The target is sperm-specific class P protein 16 from Rhabditida: MSLTADPPACTVPAAGGSSTHKLVNGGADKLIFKIKSSNNNEYRIVPVFGFVDPSGSKDVVITRTAGAPKEDKLVVHFAPAPADATDAQAAFAAVTPAGTVTIPMSATA

The starting antibody Fv, numbered sequentially along each chain: VH: QVQLVQSGAEVKKPGASVKVSCKGSGYTFTEDFMHWVRQAPGQRLEWIGEIDPGDGYTKYNQKFKGRVTLTVDISASTAYMELSSLRSEDTAVYYCARQGDDYHQKFLDIWGQGTLVTVSS VL: DVVMTQSPLSLPVTPGEPASISCRSSQSVTSLFGYSFLNWYLQKPGQSPQLLIYGASNRASGVPDRFSGSGSGTDFTLKISRVEAEDVGVYYCMQDYDEPPTFGQGTKVEIK

Predicted structure:
């Protein structure tokens, strides 16, 4: 099973901006995911929990507010989705993550 | 049951280093950031830094940058904080704390029991 | 660094009565998205801190509903609607909006 991000990295102005990334499920299993950020003060991520259907994708929007440039990242934790799960946040609590995707986040001056 | 268990008290001389351990159990160790916070006698709590156990990503309070190193041993589910060039003002209780499950902020939902580090000549 | 200022620093209370603790920050800790990066912790005697409130007003898991938080920007309040003997200890506010995260001085709540 695999999950990838397209584009694989986020670059936005330090003064603020948005970047959209597809989480692409190249495999046959439905995936559940949880996203964590190293910088929740300047970045908001939508959605932070979700599902990606087999051979499908899910858009994740990264929005930055003004702040000093520094290195940051998102880490997407993913696993096979529990059968019949419909609420990703609730279902992820019982899941053991099987892999990660890291999206570097750069803020340009 | 989520639990963080720290190593025992340490007595050090000025100029030495100390390495405090924090063993996590009851959760997936690589899923949540680990933070370190200290409390000197009669003083405020003070944030030292954080580490992502999944990849070793760290961020430090500038006050301690250059003297503190945070590491993990994933196979032992253990985080470490090493503080070098110790001074008497580094005498404090050192805590590890797990970042909570709210994806938007650094709230610390589970804390270790604390490790007293005493620096005296 | 953002300076967090608590008042009062000492709060003797009678069991069953309400208590209120103020926390003020030297700059706003509320983002342009409207989220307040303000947390409350209780350190009971001889124990490590425990989380009470995150995001100014959200109770942590297992925290009784007699605890409530409010505020935004630079001015925040923790209230205990009916103080119980187990609520004694030192209460700290913490901001995690600006680096580094910083704590208030603490408010010691004790039974008089």
């Amino acid at each position: 099973m695999s999950l990838t991000a397209d584009p694989p990295a986020c670059t936005v102005p330090a003064a603020g901006g948005s970047s959209t990334h597809k989480l692409v499920n190249g495999g046959a299993d439905k995936l559940i995911f949880k996203i964590k950020s190293s910088n929740n003060n300047e970045y908001r991520i939508v959605p932070v929990f979700g599902f990606v259907d087999p051979s499908g994708s899910k858009d994740v929007v990264i929005t930055r507010t003004a702040g000093a440039p520094k290195e940051d990242k998102l880490v997407v934790h993913f696993a096979p989705a529990p059968a019949d799960a419909t609420d990703a946040q609730a279902a992820f609590a019982a899941v053991t993550p099987a892999g990660t995707v890291t999206i570097p986040m750069s803020a340009t001056a | 049951q989520v639990q963080l268990v720290q190593s025992g008290a340490e007595v050090k001389k000025p100029g030495a280093s100390v390495k405090v351990s924090c063993k996590g159990s009851g959760y997936t160790f690589t899923e949540d950031f680990m933070h370190w916070v200290r409390q000197a006698p009669g003083q405020r709590l003070e944030w030292i830094g954080e580490i992502d156990p999944g990849d070793g990503y760290t961020k430090y309070n500038q006050k301690f940058k250059g003297r503190v190193t945070l590491t993990v041993d994933i196979s032992a589910s253990t985080a470490y904080m090493e503080l070098s060039s110790l001074r008497s003002e580094d005498t404090a209780v050192y805590y590890c704390a797990r970042q909570g499950d709210d994806y938007h902020q650094k709230f610390l939902d589970i804390w270790g029991q604390g490790t007293l580090v005493t620096v005296s000549s | 660094d953002v300076v967090m200022t608590q008042s009062p620093l000492s709060l003797p209370v009678t069991p069953g009565e309400p208590a209120s603790i103020s926390c003020r920050s030297s700059q706003s800790v509320t983002s342009l998205f409207g989220y307040s990066f303000l947390n409350w912790y209780l350190q009971k005697p001889g124990q490590s801190p425990q989380l009470l409130i995150y995001g100014a007003s959200n109770r942590a898991s297992g925290v009784p509903d007699r605890f409530s938080g409010s505020g935004s920007g630079t001015d925040f309040t923790l209230k205990i609607s009916r103080v119980e003997a187990e609520d004694v200890g030192v209460y700290y506010c913490m901001q995690d909006y600006d680096e580094p995260p910083t704590f208030g001085q603490g408010t010691k709540v004790e039974i008089k």

All structures and binding outcomes here are computational predictions, and none has been measured.

The first step is heavy-chain Glu31Val, in CDR-H1, where the glutamate forms a salt bridge with target Lys34. The substitution is predicted to benefit binding, and the variant becomes the current lead. Valine rests against target His77 and Pro97, and its backbone hydrogen-bonds to Lys36. These gains apparently outweigh losing the salt bridge, heavy-chain Phe33's contact with target Ser38, and heavy-chain Tyr103's hydrogen bond to target Asn40.

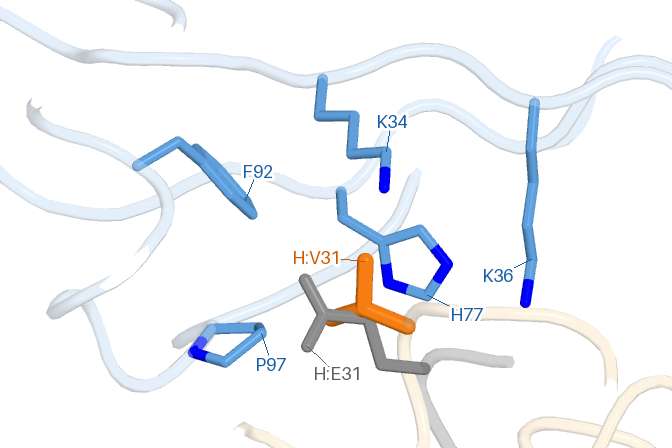
Heavy-chain Glu31Val, with the old side chain in gray, the new one in orange, and target residues including Lys34, Lys36, His77 and Pro97 in blue. Only one of the repeated predictions is pictured each time, with dashes for its possible hydrogen bonds; some don't hold up in repeat predictions, and the text doesn't count them.

Next door, heavy-chain Thr30Trp replaces a residue that only grazes target Lys36 and His77. With this change, the current lead is expected to be roughly matched, so it stays. Tryptophan lies against target His77, Pro97 and Thr100, but hydrogen bonds to target Ser38 and Asn40 disappear elsewhere, which may cancel the gain.

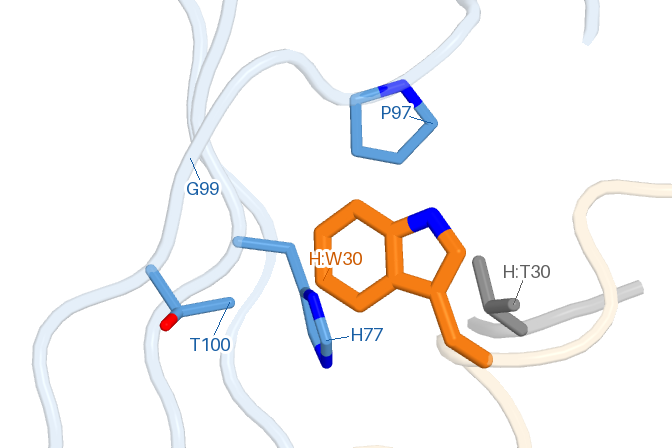
Heavy-chain Thr30Trp beside target His77, Pro97 and Thr100.

Heavy-chain Asp52Leu, in CDR-H2, changes an aspartate that forms salt bridges with target Lys36 and Lys73. Compared with the current lead, its predicted binding is worse. No reliable pose emerges, plausibly because leucine offers those lysines no opposite charge.

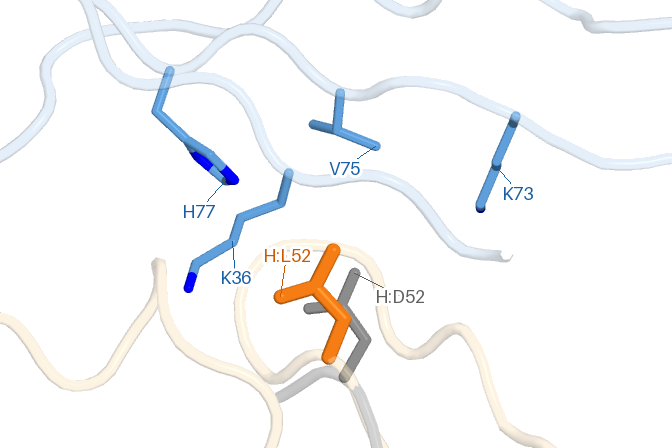
Heavy-chain Asp52Leu with target Lys36, Lys73, Val75 and His77.

Light-chain Phe33Leu alters a CDR-L1 ring that sits against target Arg44, Thr63 and Thr65. The model says this weakens the interface, and it cannot place the variant with confidence. Leucine is also hydrophobic, so the ring's size and flat face may be what this patch needs.

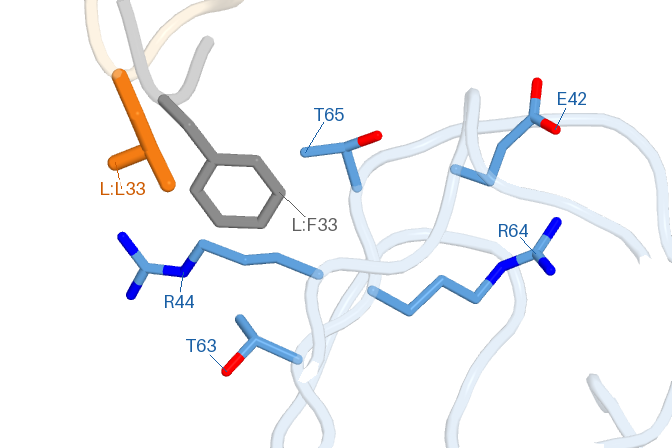
Light-chain Phe33Leu, laid onto the earlier design's pose, near target Arg44, Thr63 and Thr65.

Heavy-chain Asp52Asn puts an amide in place of the acid paired with target Lys36 and Lys73. In this binder, it is predicted to be detrimental. The antibody adopts a different pose, with asparagine hydrogen-bonding to target Thr100 and Thr102. Since the two side chains are nearly the same shape, the charge probably helps hold the original arrangement.

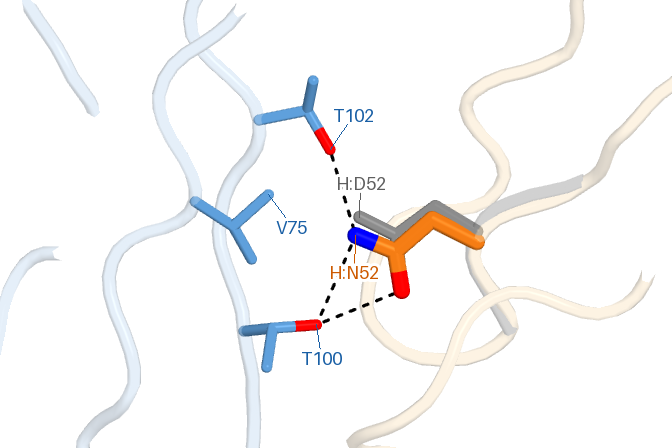
Heavy-chain Asp52Asn, with the old binder laid onto the new pose, near target Val75, Thr100 and Thr102.

Heavy-chain Val31Gly removes the side chain touching target His77 and Pro97, at a position whose backbone bonds to Lys36. If it goes ahead, the current lead is expected to remain the better binder. The variant has no dependable pose. Glycine cannot supply valine's packing and may also loosen the loop.

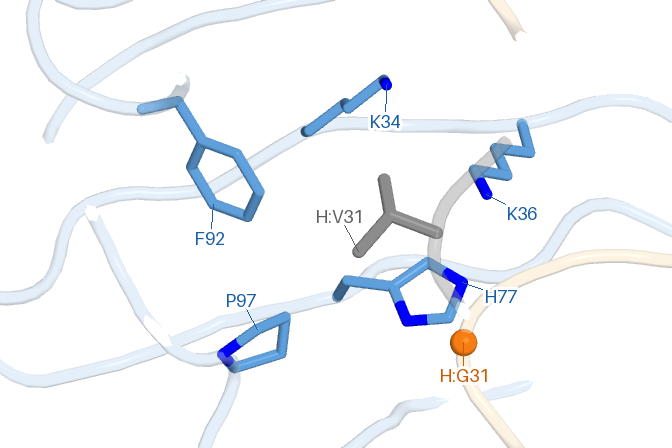
Heavy-chain Val31Gly with target Lys36, His77 and Pro97.

Heavy-chain Lys59Gln changes a CDR-H2 lysine that hydrogen-bonds to the backbone of target Ser38 while lying near the like charge of Lys70. Set against the current lead, its computed binding is worse, and its placement is uncertain. Lysine's reach to Ser38 may matter more than any repulsion.

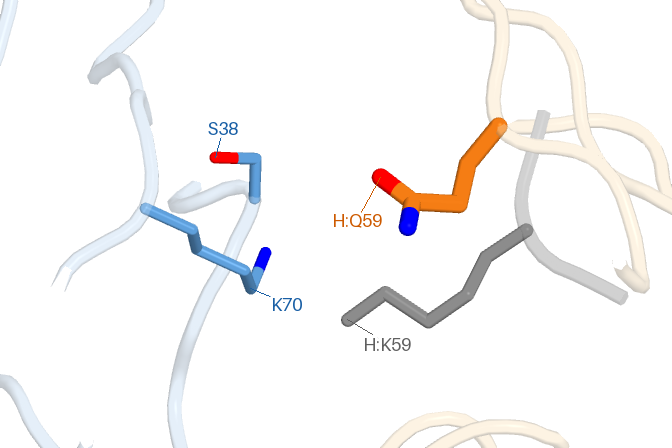
Heavy-chain Lys59Gln near target Ser38 and Lys70.

The next step, light-chain Pro101Ala, changes a CDR-L3 residue with no consistent target contact. The model says it strengthens the interface, so it joins heavy-chain Val31 in the current lead. Alanine makes no lasting contact either, so the contacts do not explain the gain. An effect on loop shape is possible.

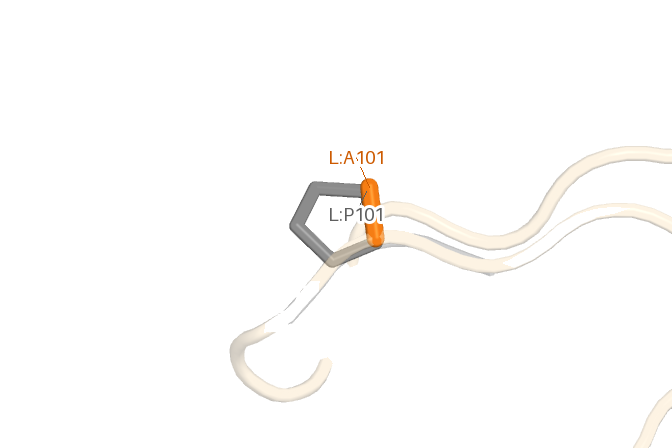
Light-chain Pro101Ala, with the old binder laid onto the new pose and no target residue close enough to draw.

Heavy-chain Tyr103Thr shrinks a CDR-H3 residue that lies against target Val48, Phe49 and Gln89 and hydrogen-bonds to Gln89. This substitution is predicted to harm binding. Threonine keeps only the Val48 contact. Elsewhere, heavy-chain Asp101 gains a salt bridge with target Lys34, and light-chain Phe33 and Tyr35 pick up target Arg64 and Arg44, respectively, but these seemingly cannot make up for tyrosine's reach.

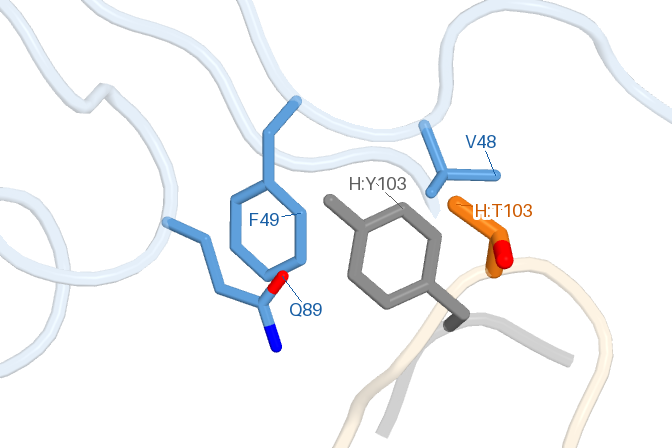
Heavy-chain Tyr103Thr with target Val48, Phe49 and Gln89.

Heavy-chain Asp55Ser replaces the other CDR-H2 aspartate paired with target Lys73. Here the current lead is expected to be the better binder by far. The variant yields no trustworthy pose, which suggests that a hydroxyl cannot stand in for this charge, even with heavy-chain Asp52 still present.

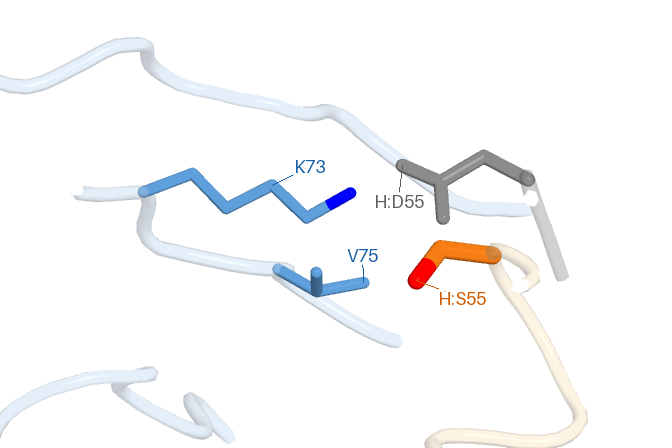
Heavy-chain Asp55Ser beside target Lys73 and Val75.

Heavy-chain His104Gly changes a CDR-H3 residue nestled against target Asn40, Arg44 and Ile45. The histidine bonds to Asn40 through its own backbone and also hydrogen-bonds to the backbone of Ile45. The variant's predicted binding is far worse than the current lead's. Glycine merely brushes Asn40, so the likely cost is losing packing and hydrogen bonds together.

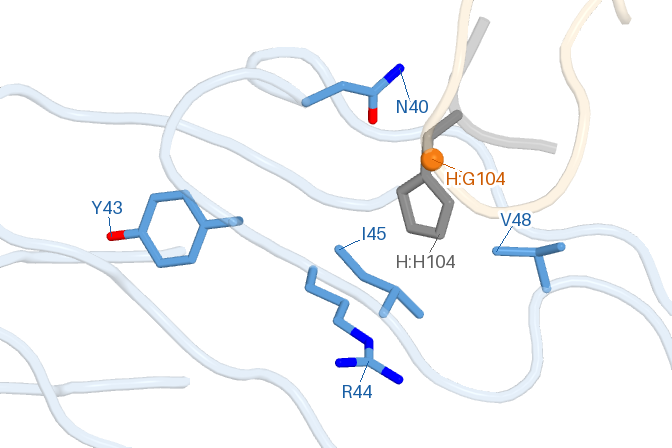
Heavy-chain His104Gly among target Asn40, Arg44 and Ile45.

Light-chain Ser31Gly trims a CDR-L1 serine in only faint contact with target Asn41. According to the model, the interface weakens. Glycine has no stable target contact, and heavy-chain His104 loses its packing against target Ile45. The serine may therefore act indirectly, by steadying the loops around it.

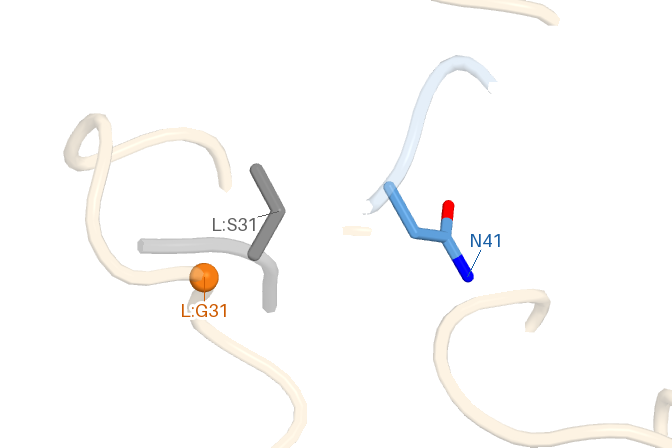
Light-chain Ser31Gly near target Asn41.

Light-chain Tyr97Gln swaps a CDR-L3 tyrosine that leans on target Asn41 and hydrogen-bonds to it through both backbone and side chain. Applied to the current lead, it is predicted to improve binding, and it is carried forward. Glutamine retains the packing and a hydrogen bond, though not the backbone one. A flexible amide may suit the asparagine better than a bulky ring does, but the contacts alone do not account for the gain.

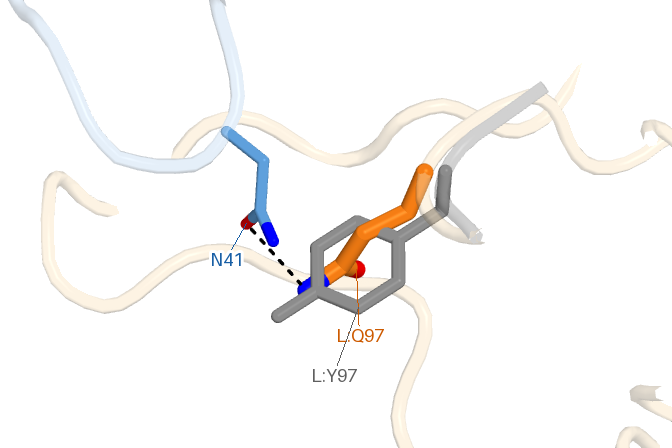
Light-chain Tyr97Gln beside target Asn41.

Heavy-chain Asp52Ser changes an aspartate whose salt bridge, in the current lead, is with target Lys73. With serine there, the current lead is expected to stay far ahead. Serine makes no persistent target contact, and heavy-chain Tyr103 no longer rests against target Gln89. Leucine, asparagine and serine all fall short at this position, which points to the missing negative charge as the common cause.

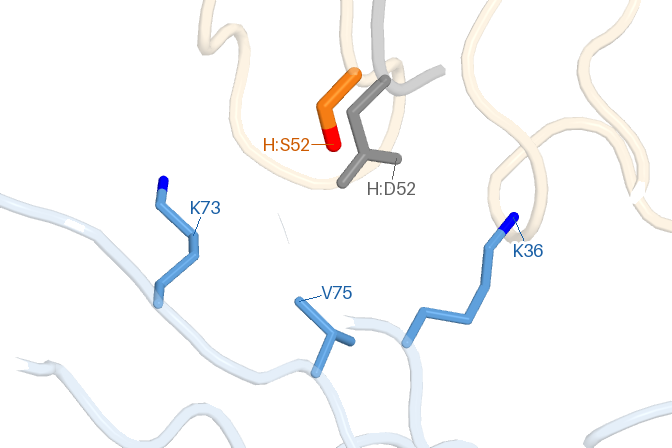
Heavy-chain Asp52Ser with target Lys36, Lys73 and Val75.

The best design overall is heavy-chain Glu31Val + light-chain Tyr97Gln + light-chain Pro101Ala. It is predicted to bind far better than the starting antibody, and its interface is modelled with moderate confidence.

Its sequence is: VH: QVQLVQSGAEVKKPGASVKVSCKGSGYTFTVDFMHWVRQAPGQRLEWIGEIDPGDGYTKYNQKFKGRVTLTVDISASTAYMELSSLRSEDTAVYYCARQGDDYHQKFLDIWGQGTLVTVSS VL: DVVMTQSPLSLPVTPGEPASISCRSSQSVTSLFGYSFLNWYLQKPGQSPQLLIYGASNRASGVPDRFSGSGSGTDFTLKISRVEAEDVGVYYCMQDQDEPATFGQGTKVEIK

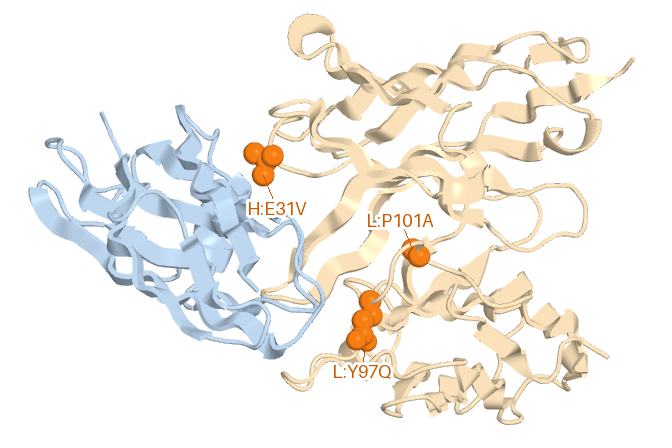
The whole final complex, with the target in pale blue, the binder in pale orange, and side chains that differ from the start as orange spheres.

For this target, the predictions favor negative charge at heavy-chain positions 52 and 55, where both aspartates pair with target Lys73. They also favor ring-bearing side chains at three sites: heavy-chain Tyr103 against target Val48, Phe49 and Gln89, heavy-chain His104 against target Arg44 and Ile45, and light-chain Phe33 against target Arg44, Thr63 and Thr65. Heavy-chain position 31 does best with a compact hydrophobic valine facing target His77 and Pro97. In the light chain, glutamine is preferred to tyrosine at 97, opposite target Asn41, and alanine to proline at 101, although that residue has no direct partner.

The same predictions argue against neutralizing either aspartate, shrinking those three rings, or putting glycine at heavy-chain 31, heavy-chain 104 or light-chain 31. Heavy-chain Lys59 is better kept than changed to glutamine, despite the positive charge nearby. Added bulk at heavy-chain 30 brings no clear predicted gain, so any new contact should be weighed against what the rest of the interface gives up.